Biochemist: A tyrosine lodged between two nearby cysteines stands out at this site on the target, a thioredoxin-like domain from Streptomyces. The binder is a 63-residue minibinder.

Target: MIPANTTGPGGVIVRYGDEDATHVLSVYADPRCPYCKRMELDLGAVMEQAADEGRFAVDHHFGTFLDASAGGSGSLEAVAALGAAVDVGQKPFMHYLRALYAEQPSEDQDSFSDRNYLLRLADEVEALQSGDFRQNVLEGKYLPWAAQVSLAFENSGIRSTPTVLFDRTPIAVINALGYAVTPEAFLAEATPL

Starting binder: MIKVNVEGKEFEVPPSKAPIYVYFEYYDDDDNLVVVVIHLYYDEDEDKNKYDVSVGRRKRRDR

Co-folded model of the target and the binder:
Amino acid sequence: MIPANTTGPGGVIVRYGDEDATHVLSVYADPRCPYCKRMELDLGAVMEQAADEGRFAVDHHFGTFLDASAGGSGSLEAVAALGAAVDVGQKPFMHYLRALYAEQPSEDQDSFSDRNYLLRLADEVEALQSGDFRQNVLEGKYLPWAAQVSLAFENSGIRSTPTVLFDRTPIAVINALGYAVTPEAFLAEATPL
Amino acid sequence: MIKVNVEGKEFEVPPSKAPIYVYFEYYDDDDNLVVVVIHLYYDEDEDKNKYDVSVGRRKRRDR
Repeated sequence: MIPANTTGPGGVIVRYGDEDATHVLSVYADPRCPYCKRMELDLGAVMEQAADEGRFAVDHHFGTFLDASAGGSGSLEAVAALGAAVDVGQKPFMHYLRALYAEQPSEDQDSFSDRNYLLRLADEVEALQSGDFRQNVLEGKYLPWAAQVSLAFENSGIRSTPTVLFDRTPIAVINALGYAVTPEAFLAEATPL
Repeated sequence: MIKVNVEGKEFEVPPSKAPIYVYFEYYDDDDNLVVVVIHLYYDEDEDKNKYDVSVGRRKRRDR
């Protein structure tokens, strides 16, 4: 099953923003990556607002490679739950993504593999409290899709997270101290030439 | 390029002042997918990149 609001071959890319956007911000991230957490918590709302204003769409490319090195399946399970969220809507997806990163476990803990944990993190996302979301997470409905997302990430040529491209040009999102760049610095780079 | 040796294989990683996770994949002799994850960071006192390596194995993914 492919969630709604996905794009690209096989529906493996999660889009926030207009289907017809002329500019695209491509975000490559792993749910268990601490620098992806820092980027999302500081810049995610900025990306969301820019997309709402029509400056670009945000294409999310999720990897799960930290599952292999840290053990477990938490990145894969988180991607499947994000698929269940984006099937409900683009806004619920963005809010859920931020909630997951806000409660991201330490690198050696596989808490995202617990589907009840994933559901509790959705408690504050109103649009996810009804319909099929909870059942879809509990049943692992989007796990086969998440595996295809992970495979597409591996085949992308991107070998690091976070990686952010504005119209295929890399832009800086993490500074030398390991924190997100300022919103002002981010928006200055995410601009057409 | 920074050369990182893991289990007899050599990987090349571009230097970076910002910390980052870099990964590589290969299949071992038993057809397992081996995932090598490099946490790259910068040491200002030594003016060079340093890294930590983690290795995981899983069965071959169906395509």

How do they meet?

Structural biologist: The binder's third strand pairs with a target loop, making backbone hydrogen bonds from Tyr21 to the target's Thr161 and from Tyr23 to its Arg159. Binder Tyr21 also lies against that tyrosine, the target's Tyr35. These structures and all effects on binding are computed, not measured, and may be mistaken.

Biochemist: What happens with the binder mutations Tyr23 to Asp and Arg63 to Lys?

Structural biologist: The design ranks far worse than the start. Tyr23 rests against the target's Phe65, Phe153 and Arg159. Asp keeps the backbone pairing but loses Phe153 and the packing against Arg159, so a small, charged group probably suits this aromatic patch poorly. Loop position 63 makes no lasting contact either way.

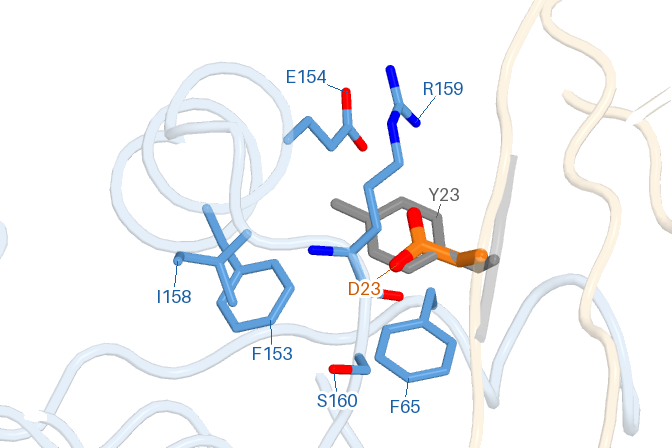
Tyr23 to Asp near target Phe65, Phe153 and Arg159, with the old side chain gray, the new one orange and target residues blue. In every panel, a dashed line is a polar contact in that particular model; the text counts only contacts that most of the models share.

Biochemist: And Ile20 to Gln, on the same strand?

Structural biologist: Predicted affinity increases. Ile only grazes the target's Tyr35, Ser160 and Thr161, whereas Gln hydrogen-bonds to Ser160. An amide seems a better partner for this polar loop than a hydrocarbon. This becomes the working design.

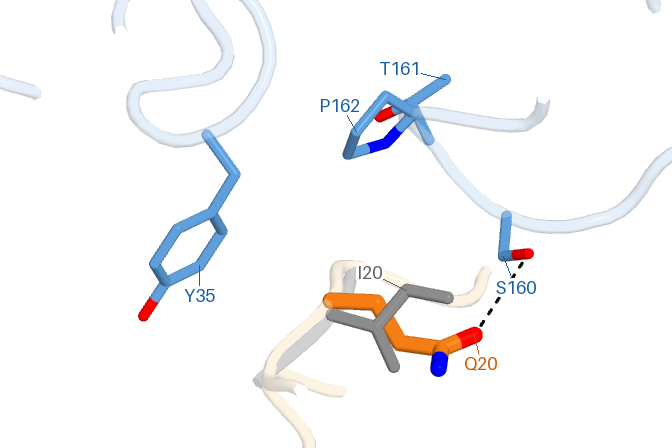
Ile20 to Gln beside target Tyr35, Ser160 and Thr161.

Biochemist: What about Val22 to Asp?

Structural biologist: It scores far below the working design. Val22, within the pairing strand, touches the target's Arg159 and Ser160. With Asp, the binder has no reliable predicted placement, so I cannot describe new contacts. Valine favors strands and aspartate does not, which may outweigh any attraction to Arg159.

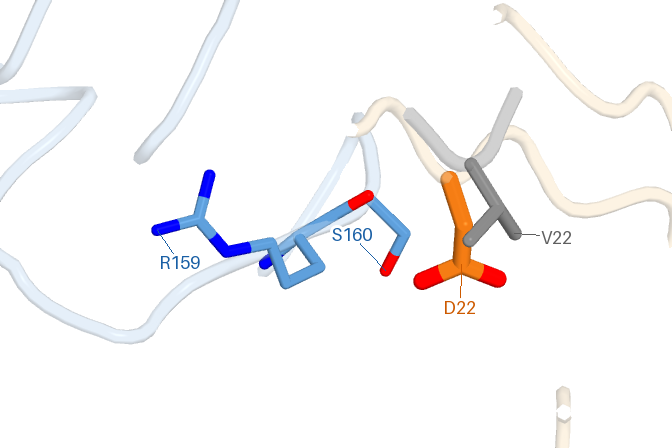
Val22 to Asp, laid onto the earlier pose, with target Arg159 and Ser160.

Biochemist: How does Pro19 to Gly fare, in the loop before that strand?

Structural biologist: It is expected to reduce affinity. Pro19 nestles against the target's Tyr35, Ile174 and Gly178, while Gly only brushes that area. Some new contacts appear nearby, but binder Ala18 loses Ile174, Tyr21 loses Phe65 and Val22 loses Arg159. The proline ring probably supplies both packing and stiffness.

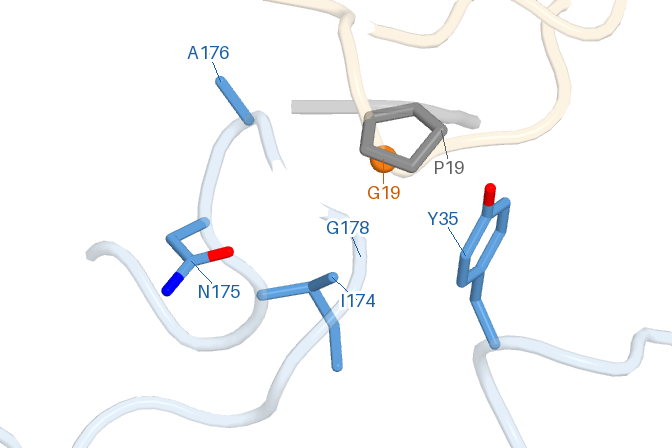
Pro19 to Gly near target Tyr35, Ile174 and Gly178.

Biochemist: Suppose Val22 to Gln and Tyr23 to Gln come together?

Structural biologist: That design ranks far worse. Gln22 keeps the target's Ser160 but loses Arg159. Gln23 holds the backbone pairing and Phe65 but gives up Phe153, and binder Gln20 loses its hydrogen bond to Ser160. Flexible polar side chains seem to cover this surface poorly, though the two effects cannot be separated.

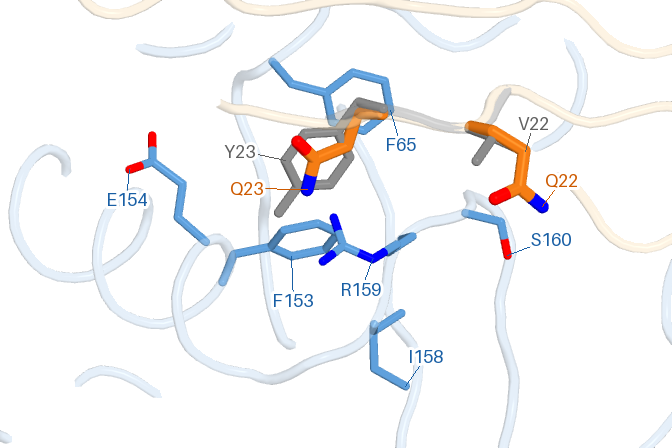
Val22 to Gln and Tyr23 to Gln, with target Phe65, Phe153, Arg159 and Ser160.

Biochemist: What does Ala18 to Asn do?

Structural biologist: Predicted affinity decreases sharply. Ala18, in the binder's loop, touches the target's Ile174. Asn keeps that contact, hydrogen-bonds to the Ile174 backbone and reaches Asn175. These gains do not explain the result, although stripping water from the amide might cost more than the bond returns.

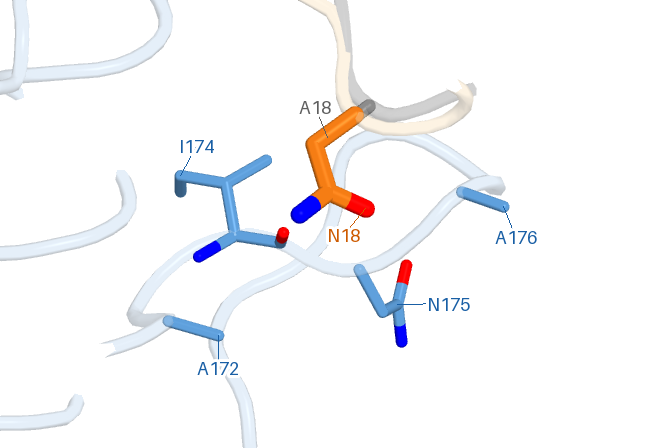
Ala18 to Asn beside target Ile174 and Asn175.

Biochemist: Back on the third strand, what about Tyr23 to Leu with Glu25 to Arg?

Structural biologist: The pair scores far below the working design. Arg25 replaces a like-charge encounter with the target's Glu154 by a salt bridge. However, Leu23 misses Phe153, the binder shifts, and its Val22 leaves Arg159 and Ser160. Hydrophobicity alone may be insufficient at 23, though Arg25 could also contribute to the shift.

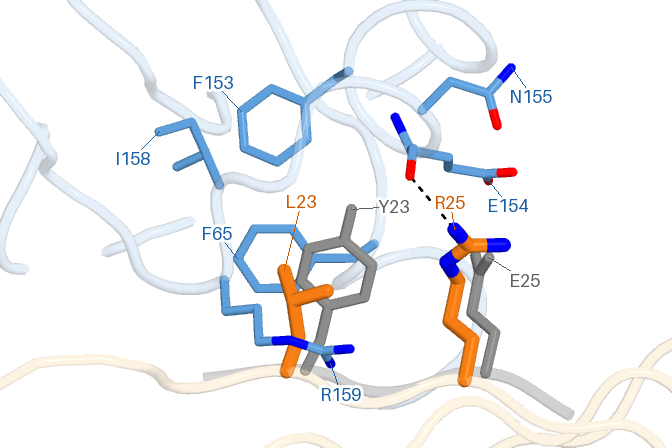
Tyr23 to Leu and Glu25 to Arg, with target Phe65, Phe153, Glu154 and Arg159.

Biochemist: And Tyr23 to Phe with Leu33 to Asp?

Structural biologist: Together they are expected to enhance affinity. Phe gives up a hydrogen bond to the target's Arg159, but keeps the backbone pairing and the packing with Phe65, Phe153 and Arg159, and adds Glu154. On the fourth strand, Leu33 has no steady partner, while Asp sits near the like-charged Glu154. Elsewhere, binder Arg58 gains a salt bridge to Glu154, Arg61 bonds to Ser150 and Arg63 meets Leu151.

The ring may fit better without its hydroxyl, but neither mutation can take sole credit. Both join Gln20 in the working design.

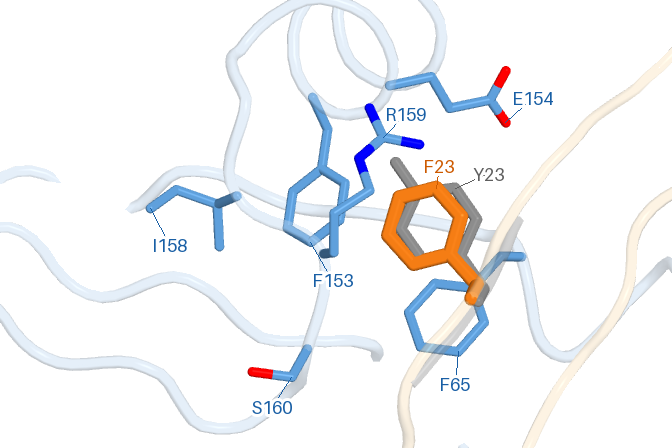
Tyr23 to Phe among target Phe65, Phe153, Glu154 and Arg159.

Biochemist: What comes of Glu25 to Lys with Gly56 to Met?

Structural biologist: This design ranks worse. Lys25 forms a salt bridge with the target's Glu154, and Met56, on the fifth strand, leans on Ala68, which Gly only skims. But binder Arg58 loses its bridge to Glu154 and Arg61 its bond to Ser150. Lys may merely displace an existing partner, or the bulk of Met may disturb the fit.

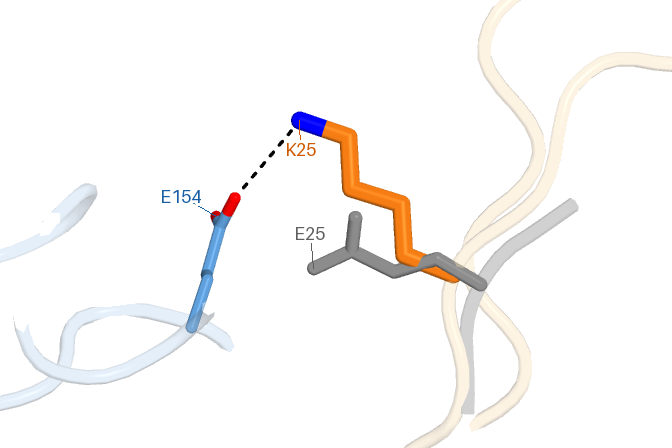
Glu25 to Lys beside target Glu154.

Biochemist: How about Pro19 to Gly with Val37 to Ile?

Structural biologist: It ranks far worse. In the working design, Pro19 meets the target's Tyr35, Ile174 and Gly178, and fourth-strand Val37 meets Phe65 and Ser69. The variant has no dependable modelled position. Gly19 is already unfavorable alone, and a larger residue at 37 may compound that.

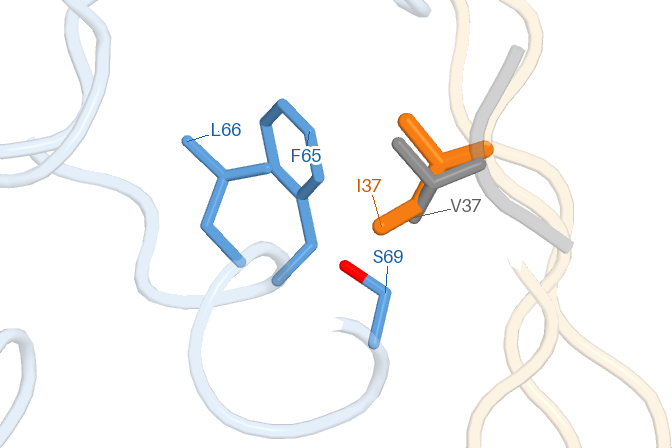
Val37 to Ile, laid onto the earlier pose, with target Phe65, Leu66 and Ser69.

Biochemist: What about Phe23 to Tyr with His39 to Tyr?

Structural biologist: Predicted affinity decreases steeply. Tyr23 retains the ring contacts and adds a hydrogen bond to the backbone of the target's Ile158. Tyr39, on the fourth strand, touches and hydrogen-bonds to the target's Tyr35, just as His does. Binder Gln20 loses its packing with Ser160 and Arg61 its bond to Ser150, but such modest changes hardly account for the drop.

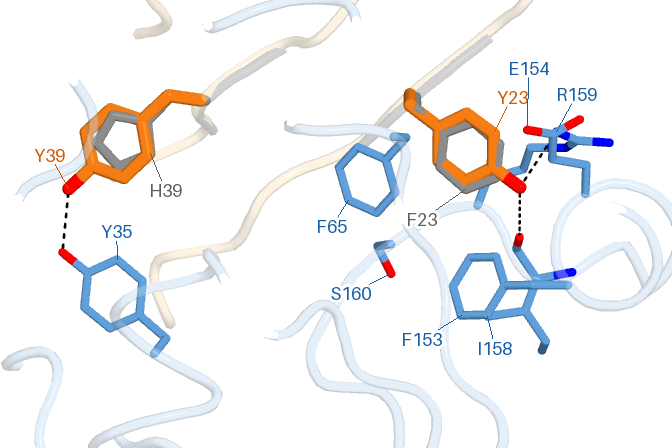
Phe23 to Tyr and His39 to Tyr, with target Tyr35, Phe65, Phe153 and Ile158.

Biochemist: And Phe23 to Glu with Arg63 to Ile?

Structural biologist: That scores far below the working design. Glu23 keeps the backbone pairing and the target's Phe65, but no longer lies against Phe153, Glu154 or Arg159. Arg63, at the binder's tail, now touches Leu151 and forms a salt bridge with Glu154, and Ile does neither. Both losses plausibly matter.

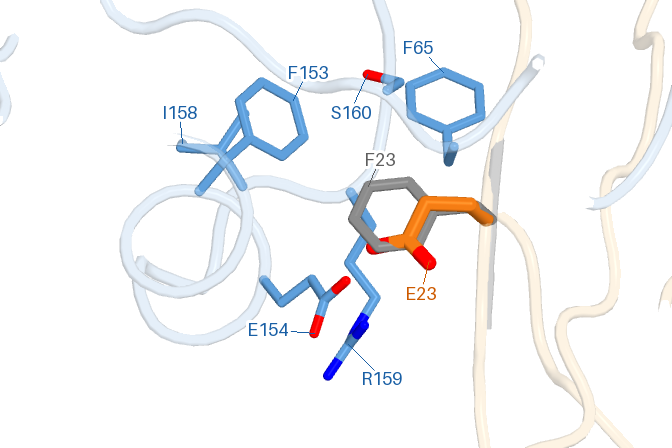
Phe23 to Glu near target Phe65, Phe153, Glu154 and Arg159.

Biochemist: What does Arg57 to Ile change?

Structural biologist: Predicted affinity is essentially unchanged. This fifth-strand arginine scarcely reaches the target's Ala68, and Ile has no steady contact, so there seems little to lose or gain. The working design keeps Arg57.

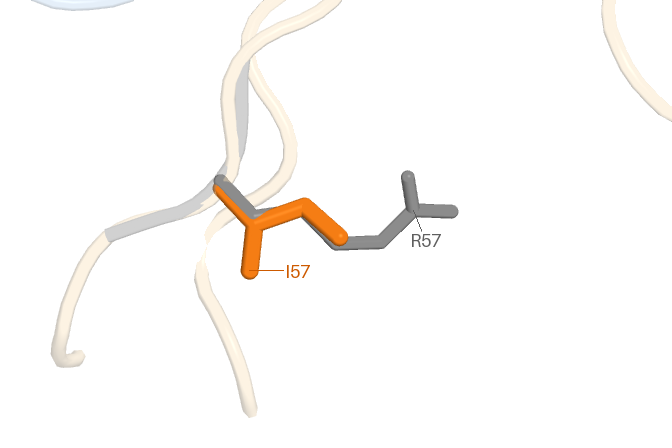
Arg57 to Ile, with no target residue close enough to be drawn.

Biochemist: How do Pro19 to Ile and Gly56 to Leu fare together?

Structural biologist: They are expected to reduce affinity greatly. Pro19 normally fits against the target's Tyr35, Ile174 and Gly178, and Gly56 skims Ala68 and Ser69, but this variant cannot be placed with confidence. Ile lacks proline's backbone constraint and Leu may crowd the target's helix, so either could be responsible.

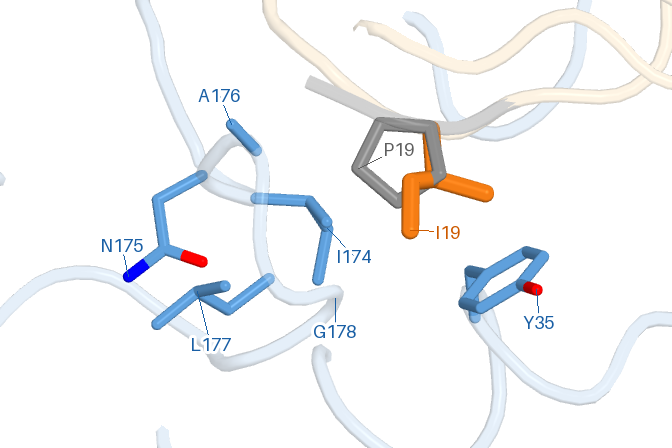
Pro19 to Ile near target Tyr35, Ile174 and Gly178.

Biochemist: And Phe23 to Tyr with Val37 to Ile?

Structural biologist: The design ranks worse. Tyr23 adds a hydrogen bond to the target's Arg159, and Ile37 reaches Leu66 and Ala68 as well as Phe65 and Ser69. Yet binder Arg61 loses Ser150 and Arg63 loses Leu151. Extra bulk at either position may nudge the binder's tail away from that helix.

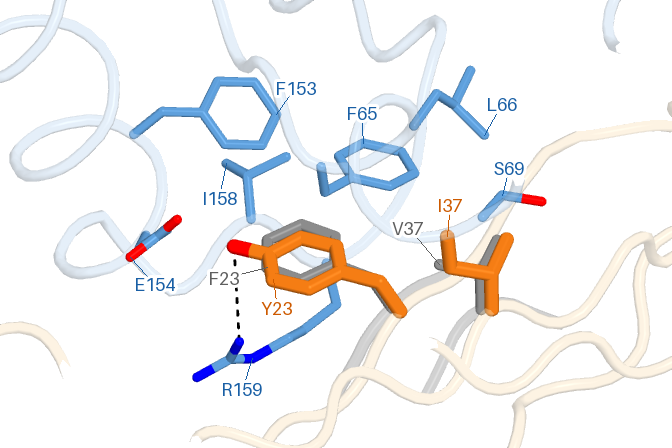
Phe23 to Tyr and Val37 to Ile, with target Phe65, Leu66, Ser69 and Arg159.

Biochemist: What about Glu25 to Met?

Structural biologist: It scores about level with the working design. Met still touches the target's Glu154 without the like charge, and binder Phe23 gains Ile158. Since removing the charge brings no clear benefit, the repulsion is probably weak, perhaps offset by the binder's nearby arginines. Glu25 stays.

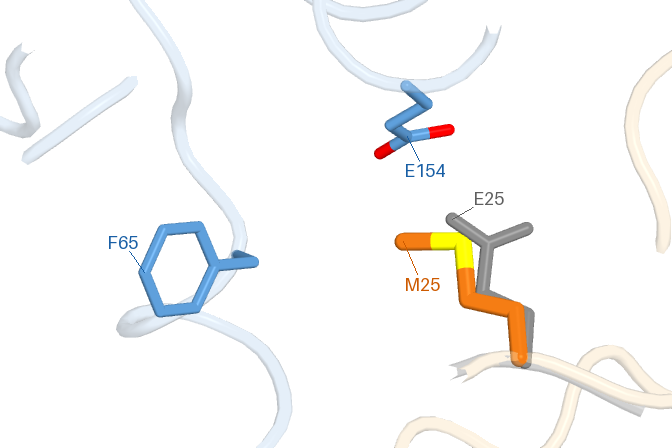
Glu25 to Met with target Phe65 and Glu154.

Biochemist: Which design is best overall?

Structural biologist: The one carrying Ile20 to Gln, Tyr23 to Phe and Leu33 to Asp. It ranks far better than the start, and its predicted interface is confident.

Final binder: MIKVNVEGKEFEVPPSKAPQYVFFEYYDDDDNDVVVVIHLYYDEDEDKNKYDVSVGRRKRRDR

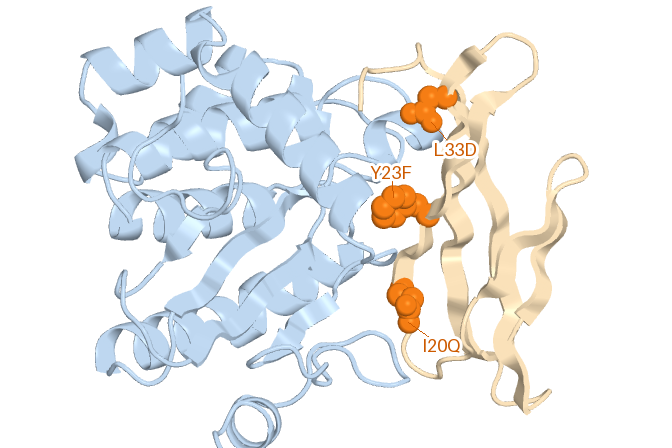
The final complex, with the target pale blue, the binder pale orange and side chains that differ from the start as orange spheres.

Biochemist: So what does this target want from a binder?

Structural biologist: The predictions favor a strand paired with the target's Arg159 to Thr161. Along it, they favor Gln20 bonding to Ser160, Val22 against Arg159 and Ser160, and an aromatic ring at 23 spanning Phe65 and Phe153, with Phe in the best design. Binder Tyr21, never varied, covers Pro34, Tyr35, Phe65 and Leu66. Before the strand, small Ala18 and rigid Pro19 suit the surface around Ile174. The best design also keeps Val37 and His39 facing Phe65 and Tyr35, with Arg58, Arg61 and Arg63 around the target's Glu154.

The predictions disfavor polar replacements at 18 and 22, nonaromatic residues at 23 and the loss of Pro19. Positive charge at 25 and extra bulk at 37, 39 or 56 are suspect too, though seen only alongside other mutations. An added hydrogen bond or salt bridge is not expected to help much if it costs the packing already there.